# Substitutions at the interface between an antibody Fv and a DUF721 protein

The target was a DUF721 domain-containing protein from a Flavobacteriales bacterium: MKRDKNDMTLGEAIEYYLRSTKMYSRYQEQEVISNWNSVMGEAIARHTKDIQVRNSVLYVKLDSAVLRKELEMGREKVVRNLNSSVGFQVINTIKFI

The starting binder was an antibody Fv, numbered sequentially along each chain: VH: EVQLVESGGGLVKPGGSLKLSCAASGFTLSNYAMSWVRQTPEKRLELVAHINSSGSSTYYPDTVKGRFTISRDNAKNTLYLQMSSLKSEDTAMYYCTRLPLFVYILLYWGQGTTLTVSS VL: DIVMTQSHKFMSTSVGDRVSITCKASQDVGHDLAWYQQRPGQSPKLLIYSANRRYTGVPDRFTGSGSGTDFTFTISSVQAEDLAVYYCQQYEGIRVTFGGGTKLEIK

A model of the two together, with the target as the first chain:
């Protein structure tokens, strides 16, 4: 148990940091998924069949090949908009499938 | 197939007014951002008006701001450009363009309609 | 506004030659750069976006490169149908601007 102000070992500080970082990352990934409909709009949300984050990549399944091709043209802007909606850089890229 | 067909161009005297139309087919106009781009006799290209997909926001460069108005009629799937206080430097081929989502790339272009402003 | 400069208004070339057209932006536009082809009597057509990505159906002899302020459009082996004016366009924001165009003449 810690006493007073000389409380945390280096190993404890490292573990606390890692746990906090991982919890924040998972929370923010869920926020990106939750914000998809509002960021992208109803028309795109209607065509979205599945959405997941894995290894900082957002995977989005769309039921329209035309929509997929056009969204690919603006992929970097979509990433920027989604990250901005959370206020943190959560995803590095999107893969439309 | 996406098609854009402009009309309404012609000869107008300085100070005059003219309204251009762009009939859209192969897509629902209200789902996409749209722009008008003009090409001068010197073959320079210039954005003259932009409207976002919802119609809540428009943009005009300073060269035409206050004189040009972009609008649309969703029931007719038609985009418009109302031009007033026309000047000789407004003489150009006017193109209707449709943008992809989220980027200002001009993906689809109509055939253009010509405006000539001359005494 | 971001000024886009294409230093050559005209370039003369022969079928089979390699040709490069340059475009300079007055400030950093990242990769938000497109190239358009306008053949005589036709509307502009998108060839390249994101500085180096070919749009669907564009032949692989057309390539783009560069980032920031300096951009190059290259035709690796010019064909007769490549007679056109080529425009660069930045789209960093809503205030899109175009280069003055480079007319490629086939000799």
């Amino acid at each position: 148990m810690k006493r007073d102000k000389n409380d945390m070992t280096l190993g404890e500080a490292i573990e606390y940091y890692l746990r906090s970082t991982k919890m924040y990352s998972r929370y923010q990934e869920q926020e990106v998924i939750s914000n998809w409909n509002s960021v992208m709009g109803e028309a795109i949300a209607r065509h979205t069949k599945d959405i997941q984050v894995r290894n900082s990549v957002l995977y989005v399944k769309l039921d329209s090949a035309v929509l997929r091709k056009e969204l690919e043209m603006g992929r970097e802007k979509v990433v920027r908009n989604l990250n901005s909606s959370v206020g943190f850089q959560v995803i590095n890229t999107i893969k439309f499938i | 197939e996406v098609q854009l067909v402009e009309s309404g161009g012609g000869l107008v005297k300085p100070g005059g007014s003219l309204k251009l139309s762009c009939a859209a087919s192969g897509f629902t106009l209200s789902n996409y951002a749209m722009s008008w781009v003009r090409q001068t006799p010197e073959k320079r290209l210039e954005l003259v008006a932009h409207i976002n997909s919802s119609g809540s926001s428009t943009y005009y460069p300073d060269t035409v701001k206050g004189r040009f108005t972009i609008s649309r009629d969703n029931a007719k799937n038609t985009l418009y450009l109302q031009m007033s206080s026309l000047k000789s430097e407004d003489t150009a081929m006017y193109y209707c363009t449709r943008l992809p989502l989220f980027v200002y790339i001009l993906l689809y272009w109509g055939q253009g309609t010509t405006l000539t402003v001359s005494s | 506004d971001i000024v886009m400069t294409q230093s050559h208004k005209f370039m003369s070339t022969s079928v089979g030659d390699r040709v490069s057209i340059t475009c300079k932006a007055s400030q950093d536009v990242g990769h938000d750069l497109a190239w358009y082809q306008q053949r005589p009597g036709q509307s502009p057509k998108l060839l390249i976006y994101s500085a180096n990505r070919r749009y669907t159906g564009v032949p692989d002899r057309f390539t783009g490169s560069g980032s920031g302020t300096d951009f190059t459009f290259t035709i690796s082996s010019v064909q007769a149908e490549d007679l056109a004016v080529y425009y660069c366009q930045q789209y960093e924001g809503i205030r899109v601007t175009f280069g003055g165009g480079t007319k490629l003449e086939i000799k």

The site lay on target helices, where nonpolar side chains were bordered by charged ones. In CDR-H3, heavy-chain Leu101 and Phe102 lay against target Ile44 and Leu71, and heavy-chain Arg98 formed a salt bridge with target Glu70. Heavy-chain Pro100, Ile105 and Leu107 joined light-chain Tyr49 and Tyr55 around target Met73.

All structures and changes in binding were computed, and none was measured. Each mutant was built on and compared with the template, meaning the best design up to that point.

## The light-chain flank

Light-chain D32Q was tried first, and modelled binding dropped. Asp32, in CDR-L1, had no steady contact with the target, and the mutant could not be placed reliably, so the contacts did not explain the loss.

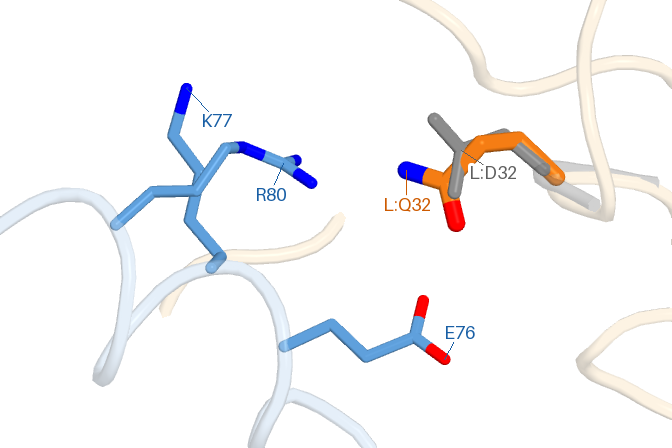
Light-chain D32Q, with the old side chain in gray, the new one in orange, and target Glu76, Lys77 and Arg80 in blue. The close-ups each come from a single predicted structure, whose polar contacts are dashed; the discussion ignores those that don't recur across predictions.

For light-chain Y49D, the predicted consequence was a large loss in complex formation. The framework tyrosine had rested against target Met73, whereas the mutant had no dependable bound structure. A short, charged aspartate was probably a poor partner for the nonpolar methionine. The starting design remained the template.

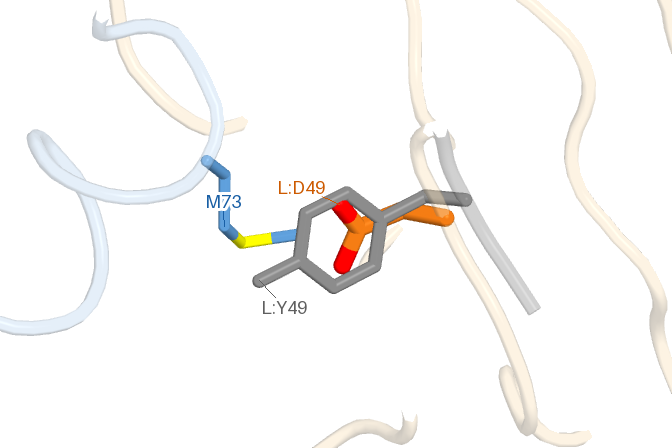
Light-chain Y49D beside target Met73.

## CDR-H3 and the neighbouring heavy-chain loops

Heavy-chain L101P rendered the binder far more potent in the prediction. Proline kept the leucine's contacts with target Ile44 and Leu71 and added Glu70. Elsewhere, heavy-chain Asn31 reached target Ala43, and heavy-chain Leu107 reached target Glu70. Because proline restricts the backbone, it may have held CDR-H3 in a shape that suited the helices. This mutant became the template.

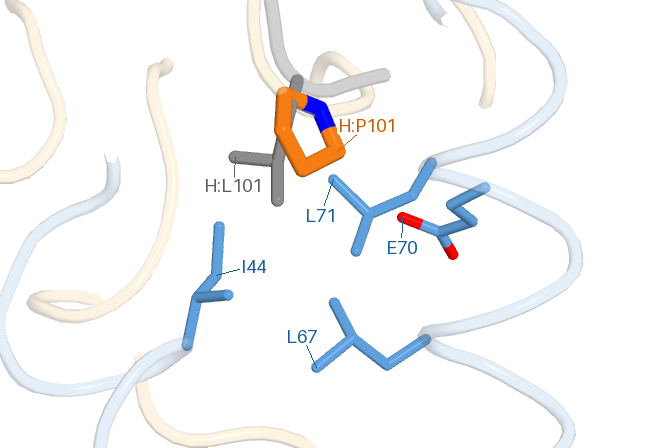
Heavy-chain L101P among target Ile44, Leu67, Glu70 and Leu71.

With heavy-chain S54G + P100E + I105L, computed affinity worsened greatly. Ser54, in CDR-H2, had no persistent target contact, while Pro100 and Ile105 had both touched target Met73. The mutant gave no reliable pose. A glutamate near that methionine and the acidic target Glu70 was a plausible liability, although its effect was not isolated.

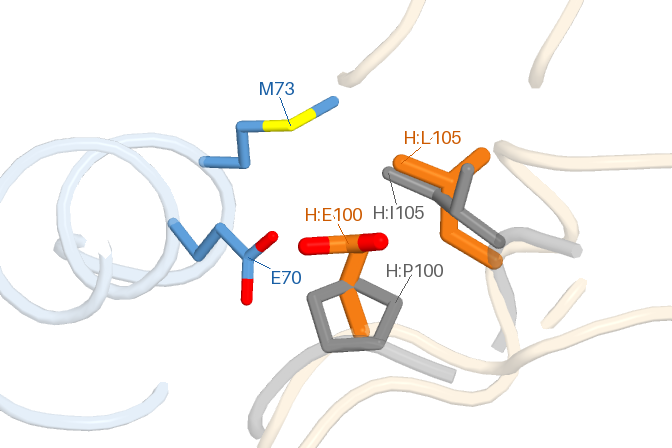
Heavy-chain P100E + I105L with target Glu70 and Met73.

Once heavy-chain N31D + P100L and light-chain R53K were made, the predicted interaction was strengthened. In CDR-H1, Asn31 had leaned on target Ala43; Asp31 instead formed a salt bridge with target Arg46 and both hydrogen-bonded to and lay against His47. Heavy-chain Leu100 retained target Met73 and added Glu70, while light-chain Lys53, in CDR-L2, preserved the arginine's salt bridge with target Glu76.

Nearby, heavy-chain Ser30 gained a backbone hydrogen bond with target Arg46, and heavy-chain Tyr32 a hydrogen bond with target Glu70. Heavy-chain Pro101 exchanged target Ile44 for Leu67, while its neighbours Phe102 and Val103 lost target Leu71 and Gly74, respectively. The new polar network offered a likely explanation, but no single substitution could be credited. All three were carried forward in the template.

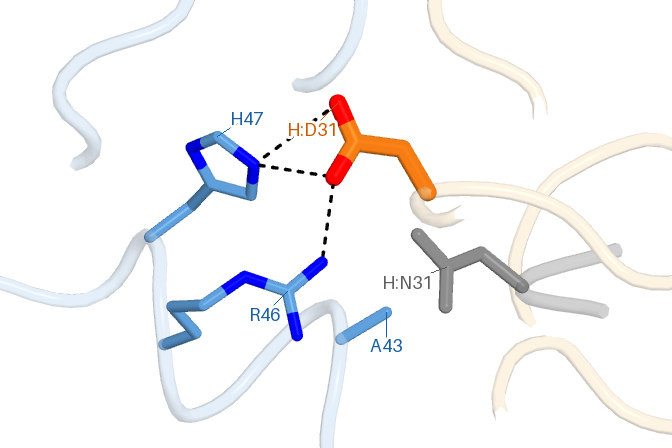
Heavy-chain N31D with target Ala43, Arg46 and His47.

## The edge of CDR-H3 and the light-chain loops

By the model's reckoning, the heavy-chain V103I mutant bound about as well as the template. Valine had touched target Lys77, and the larger isoleucine touched Gly74 as well. The extra packing brought no evident benefit and was not retained.

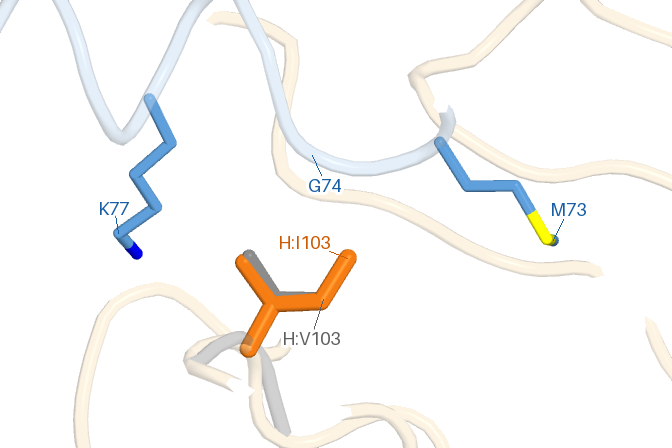
Heavy-chain V103I near target Met73, Gly74 and Lys77.

When heavy-chain V103I was tried with light-chain G30Y + I94V, modelled binding held steady. Heavy-chain Ile103 now met target Leu71 and Gly74 in place of Lys77. Light-chain Tyr30 reached target Arg80, where glycine had made no stable contact, and position 94 stayed unengaged. Among other shifts, light-chain Tyr91 gained a backbone hydrogen bond with target Lys77, but light-chain Asp32 and Lys53 lost salt bridges with target Lys77 and Glu76. Gains and losses may have cancelled, and the template was kept.

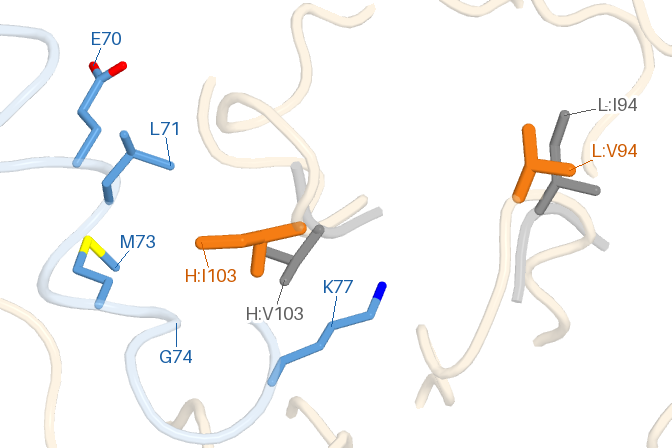
Heavy-chain V103I and light-chain I94V, with target Leu71, Gly74 and Lys77 among the residues drawn.

Light-chain I94V alone made no appreciable difference to predicted complex formation. Neither side chain at this CDR-L3 position engaged the target consistently, which probably explained the tolerance.

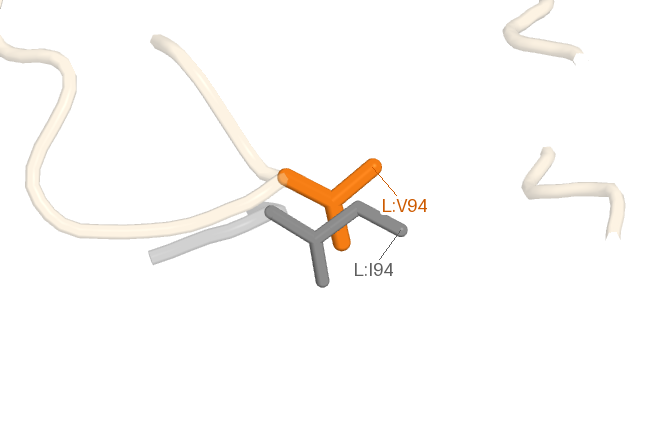
Light-chain I94V, with no target residue close enough to be drawn.

## The heavy-chain footprint and its surroundings

Heavy-chain D31F + P101V + V103E rendered the binder far less potent, as computed. Phe31 lay against target Ala43, His47 and Leu67 but lacked the aspartate's salt bridge and hydrogen bond. The hydrogen bonds from heavy-chain Ser30 and Tyr32 also disappeared. Val101 kept the proline's partners, adding target Ile44 and a backbone hydrogen bond with Glu70, and Glu103 added a salt bridge with target Lys77. These new contacts apparently could not compensate for losing the CDR-H1 network, the proline's rigidity, or both.

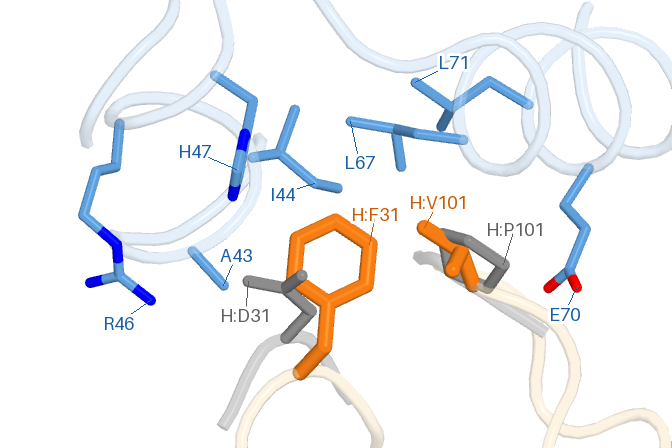
Heavy-chain D31F + P101V with target residues including Ile44, Arg46, His47 and Glu70.

With heavy-chain P101F + F102E and light-chain Y49L, predicted affinity worsened sharply. Heavy-chain Phe102 had nestled among target Val39, Met40, Lys77, Val78 and Asn81, whereas glutamate only grazed Val39, Met40 and Gly41. Heavy-chain Phe101 kept the proline's contacts and added target Ile44, and light-chain Leu49 still met target Met73. CDR-H1 lost its hydrogen bonds with target Arg46 and His47. Placing a charge in a largely nonpolar patch was probably costly, though removing the proline may also have contributed.

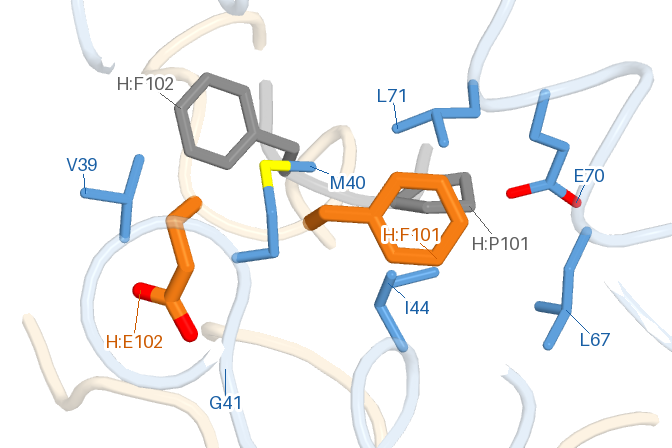
Heavy-chain P101F + F102E with target residues including Val39, Met40, Ile44 and Leu71.

Once heavy-chain I105A was made, the modelled interaction was preserved at about the template's level. Ile105 had touched target Met73 in earlier designs but no longer did so steadily, and alanine was likewise unengaged. Heavy-chain Leu107 gained contact with target Glu70, while light-chain Lys53 lost its salt bridge. Bulk at position 105 seemed dispensable, but the substitution was not adopted.

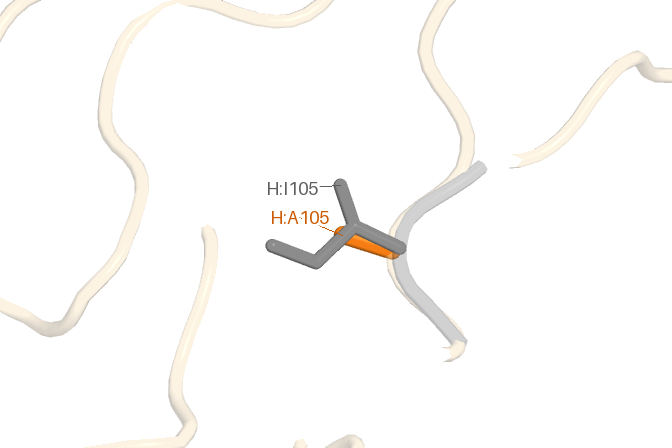
Heavy-chain I105A, with no target residue near enough to appear.

The heavy-chain S53I + R98S + L100V mutant was reckoned by the model to be a much weaker binder than the template. In CDR-H2, Ile53 settled against target Ala43, which serine had only brushed. However, Ser98 lost the arginine's salt bridge with target Glu70, and Val100 kept target Met73 but no longer reached Glu70. Contacts with target Arg46, Glu76 and Lys77 were lost elsewhere. A loosened hold on Glu70 was a reasonable explanation, although the substitutions were not tested separately.

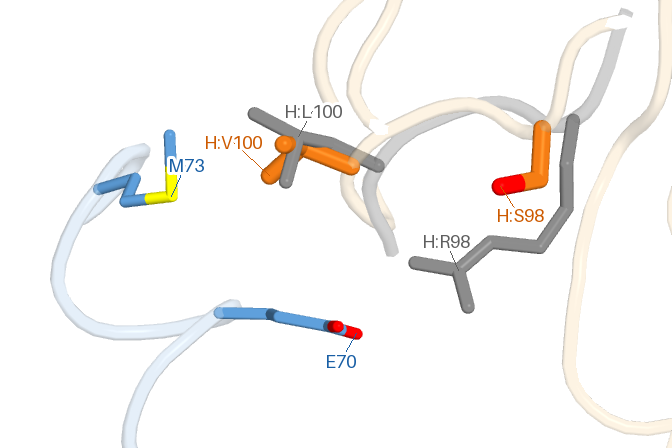
Heavy-chain R98S + L100V beside target Glu70 and Met73.

Heavy-chain S30A + D31P + L107I was tried, and modelled binding dropped steeply. Ala30 lacked the backbone hydrogen bond with target Arg46. Pro31 merely skimmed target Ala43, giving up the aspartate's bonds with Arg46 and His47, and heavy-chain Tyr32 lost its hydrogen bond with target Glu70. Position 107 stayed marginal to that glutamate with either side chain, so disruption of CDR-H1 seemed the likelier cause.

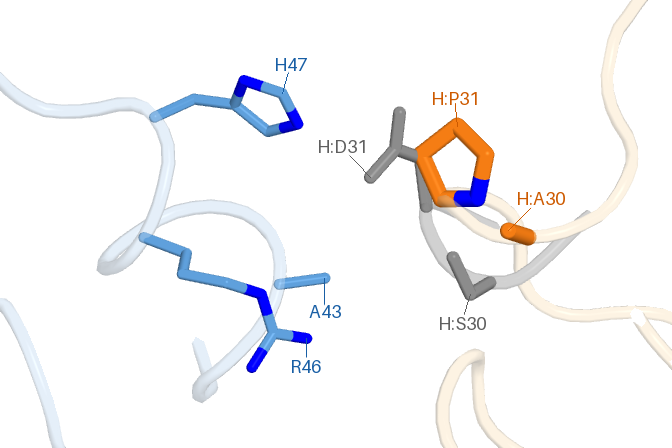
Heavy-chain S30A + D31P with target Ala43, Arg46 and His47.

For heavy-chain D31Q + P101N + Y108M, the computed consequence was a large loss in complex formation. Neutral Gln31 kept a hydrogen bond with target His47 but not the salt bridge with Arg46. Asn101 left target Leu67, Glu70 and Leu71 for faint contact with Met40 and Gly41, and Met108 lost the tyrosine's glancing contact with target Glu70. Heavy-chain Phe102 also parted from target Lys77 and Asn81, suggesting that the substitutions together had displaced CDR-H3. The template was again unchanged.

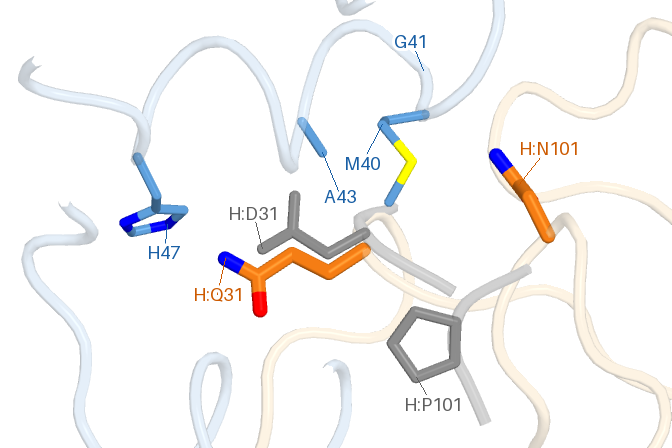
Heavy-chain D31Q + P101N, with the old binder laid onto the new pose beside target Met40, Gly41, Ala43 and His47.

## The light-chain loops and framework

Light-chain G93N rendered the binder neither more nor less potent in the prediction. Neither glycine nor asparagine at this CDR-L3 position held a target contact, so the added amide apparently found no partner there.

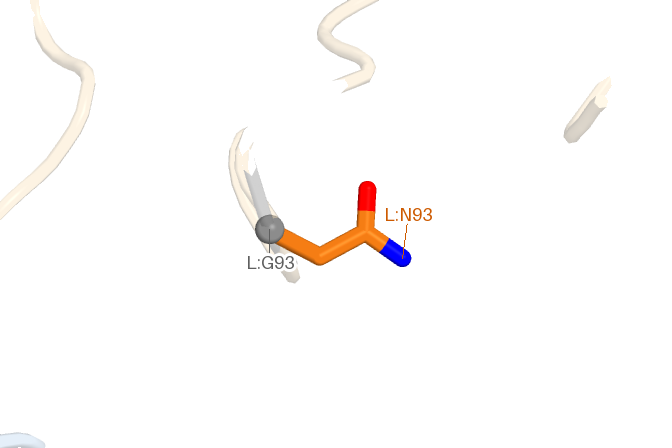
Light-chain G93N, with no target residue within drawing range.

With light-chain V96T, computed affinity was maintained. The substitution put a hydroxyl into a CDR-L3 side chain of similar size, and neither residue made lasting contact with the target.

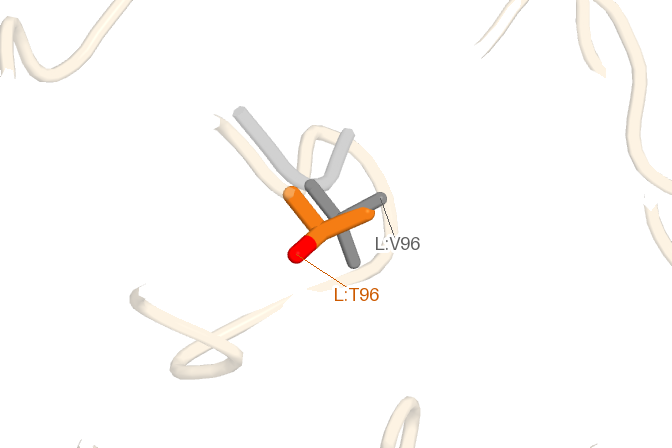
Light-chain V96T, with no target residue close enough to show.

Once light-chain Y49L was made alone, the predicted interaction was preserved. Leucine lay against target Met73 as tyrosine had, although light-chain Lys53 lost its salt bridge with target Glu76. Set beside Y49D, this suggested that the position needed nonpolar surface but not necessarily a ring. It also pointed to the heavy-chain pair P101F + F102E as the source of the earlier combined loss.

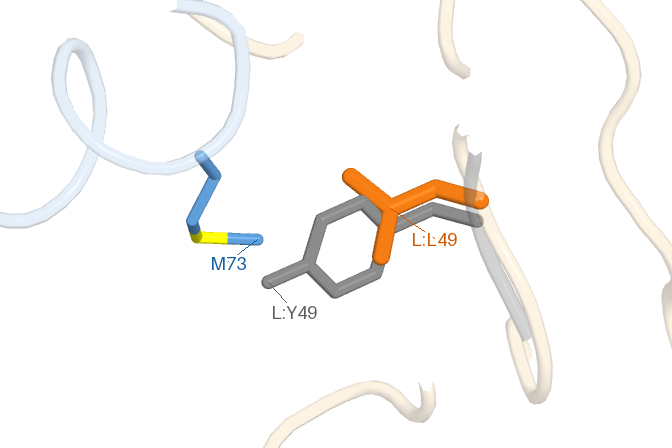
Light-chain Y49L beside target Met73.

Light-chain D32Q, repeated on the current template, gave about as good a binder by the model's reckoning. Asp32 had by now acquired salt bridges with target Lys77 and Arg80, whereas glutamine only brushed these residues and Glu76. Light-chain Lys53 lost its salt bridge, but light-chain Glu92 gained one with target Arg80, perhaps in compensation. The same substitution had lowered predicted binding in the starting design, so its effect depended on context.

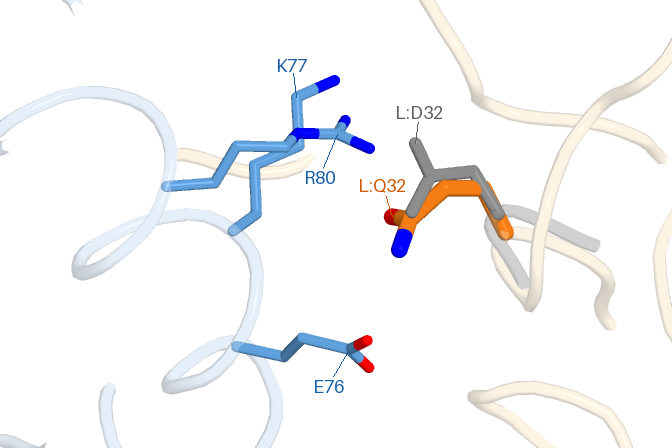
Light-chain D32Q with target Glu76, Lys77 and Arg80.

## The interface as a whole

The best design carried heavy-chain N31D + P100L + L101P and light-chain R53K. Its interface was modelled with confidence, and it was predicted to bind far better than the starting Fv.

Its sequence was: VH: EVQLVESGGGLVKPGGSLKLSCAASGFTLSDYAMSWVRQTPEKRLELVAHINSSGSSTYYPDTVKGRFTISRDNAKNTLYLQMSSLKSEDTAMYYCTRLLPFVYILLYWGQGTTLTVSS VL: DIVMTQSHKFMSTSVGDRVSITCKASQDVGHDLAWYQQRPGQSPKLLIYSANKRYTGVPDRFTGSGSGTDFTFTISSVQAEDLAVYYCQQYEGIRVTFGGGTKLEIK

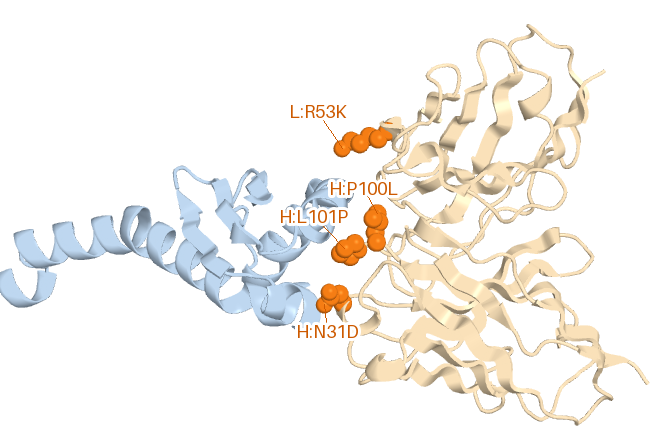
The whole final complex, with the target in pale blue, the binder in pale orange and the side chains that differ from the start as orange spheres.

The predictions favored a nonpolar CDR-H3 flanked by complementary charges. Heavy-chain Pro101, against target Leu67, Glu70 and Leu71, was the only improvement isolated by a single substitution. Combined mutants supported heavy-chain Leu100 against target Glu70 and Met73, and aromatic heavy-chain Phe102 against target Val39, Met40 and Val78. They also supported acidic heavy-chain Asp31 facing target Arg46 and His47, and basic heavy-chain Arg98 facing target Glu70. At light-chain position 49, either tyrosine or leucine suited target Met73.

The substitutions tested singly at heavy-chain positions 103 and 105 and in CDR-L3 offered no predicted gain. The predictions argued against aspartate at light-chain position 49, and against combinations that put glutamate at heavy-chain position 100 or 102, replaced heavy-chain Pro101, or removed the salt bridges with target Arg46 or Glu70, even when new packing appeared in their place.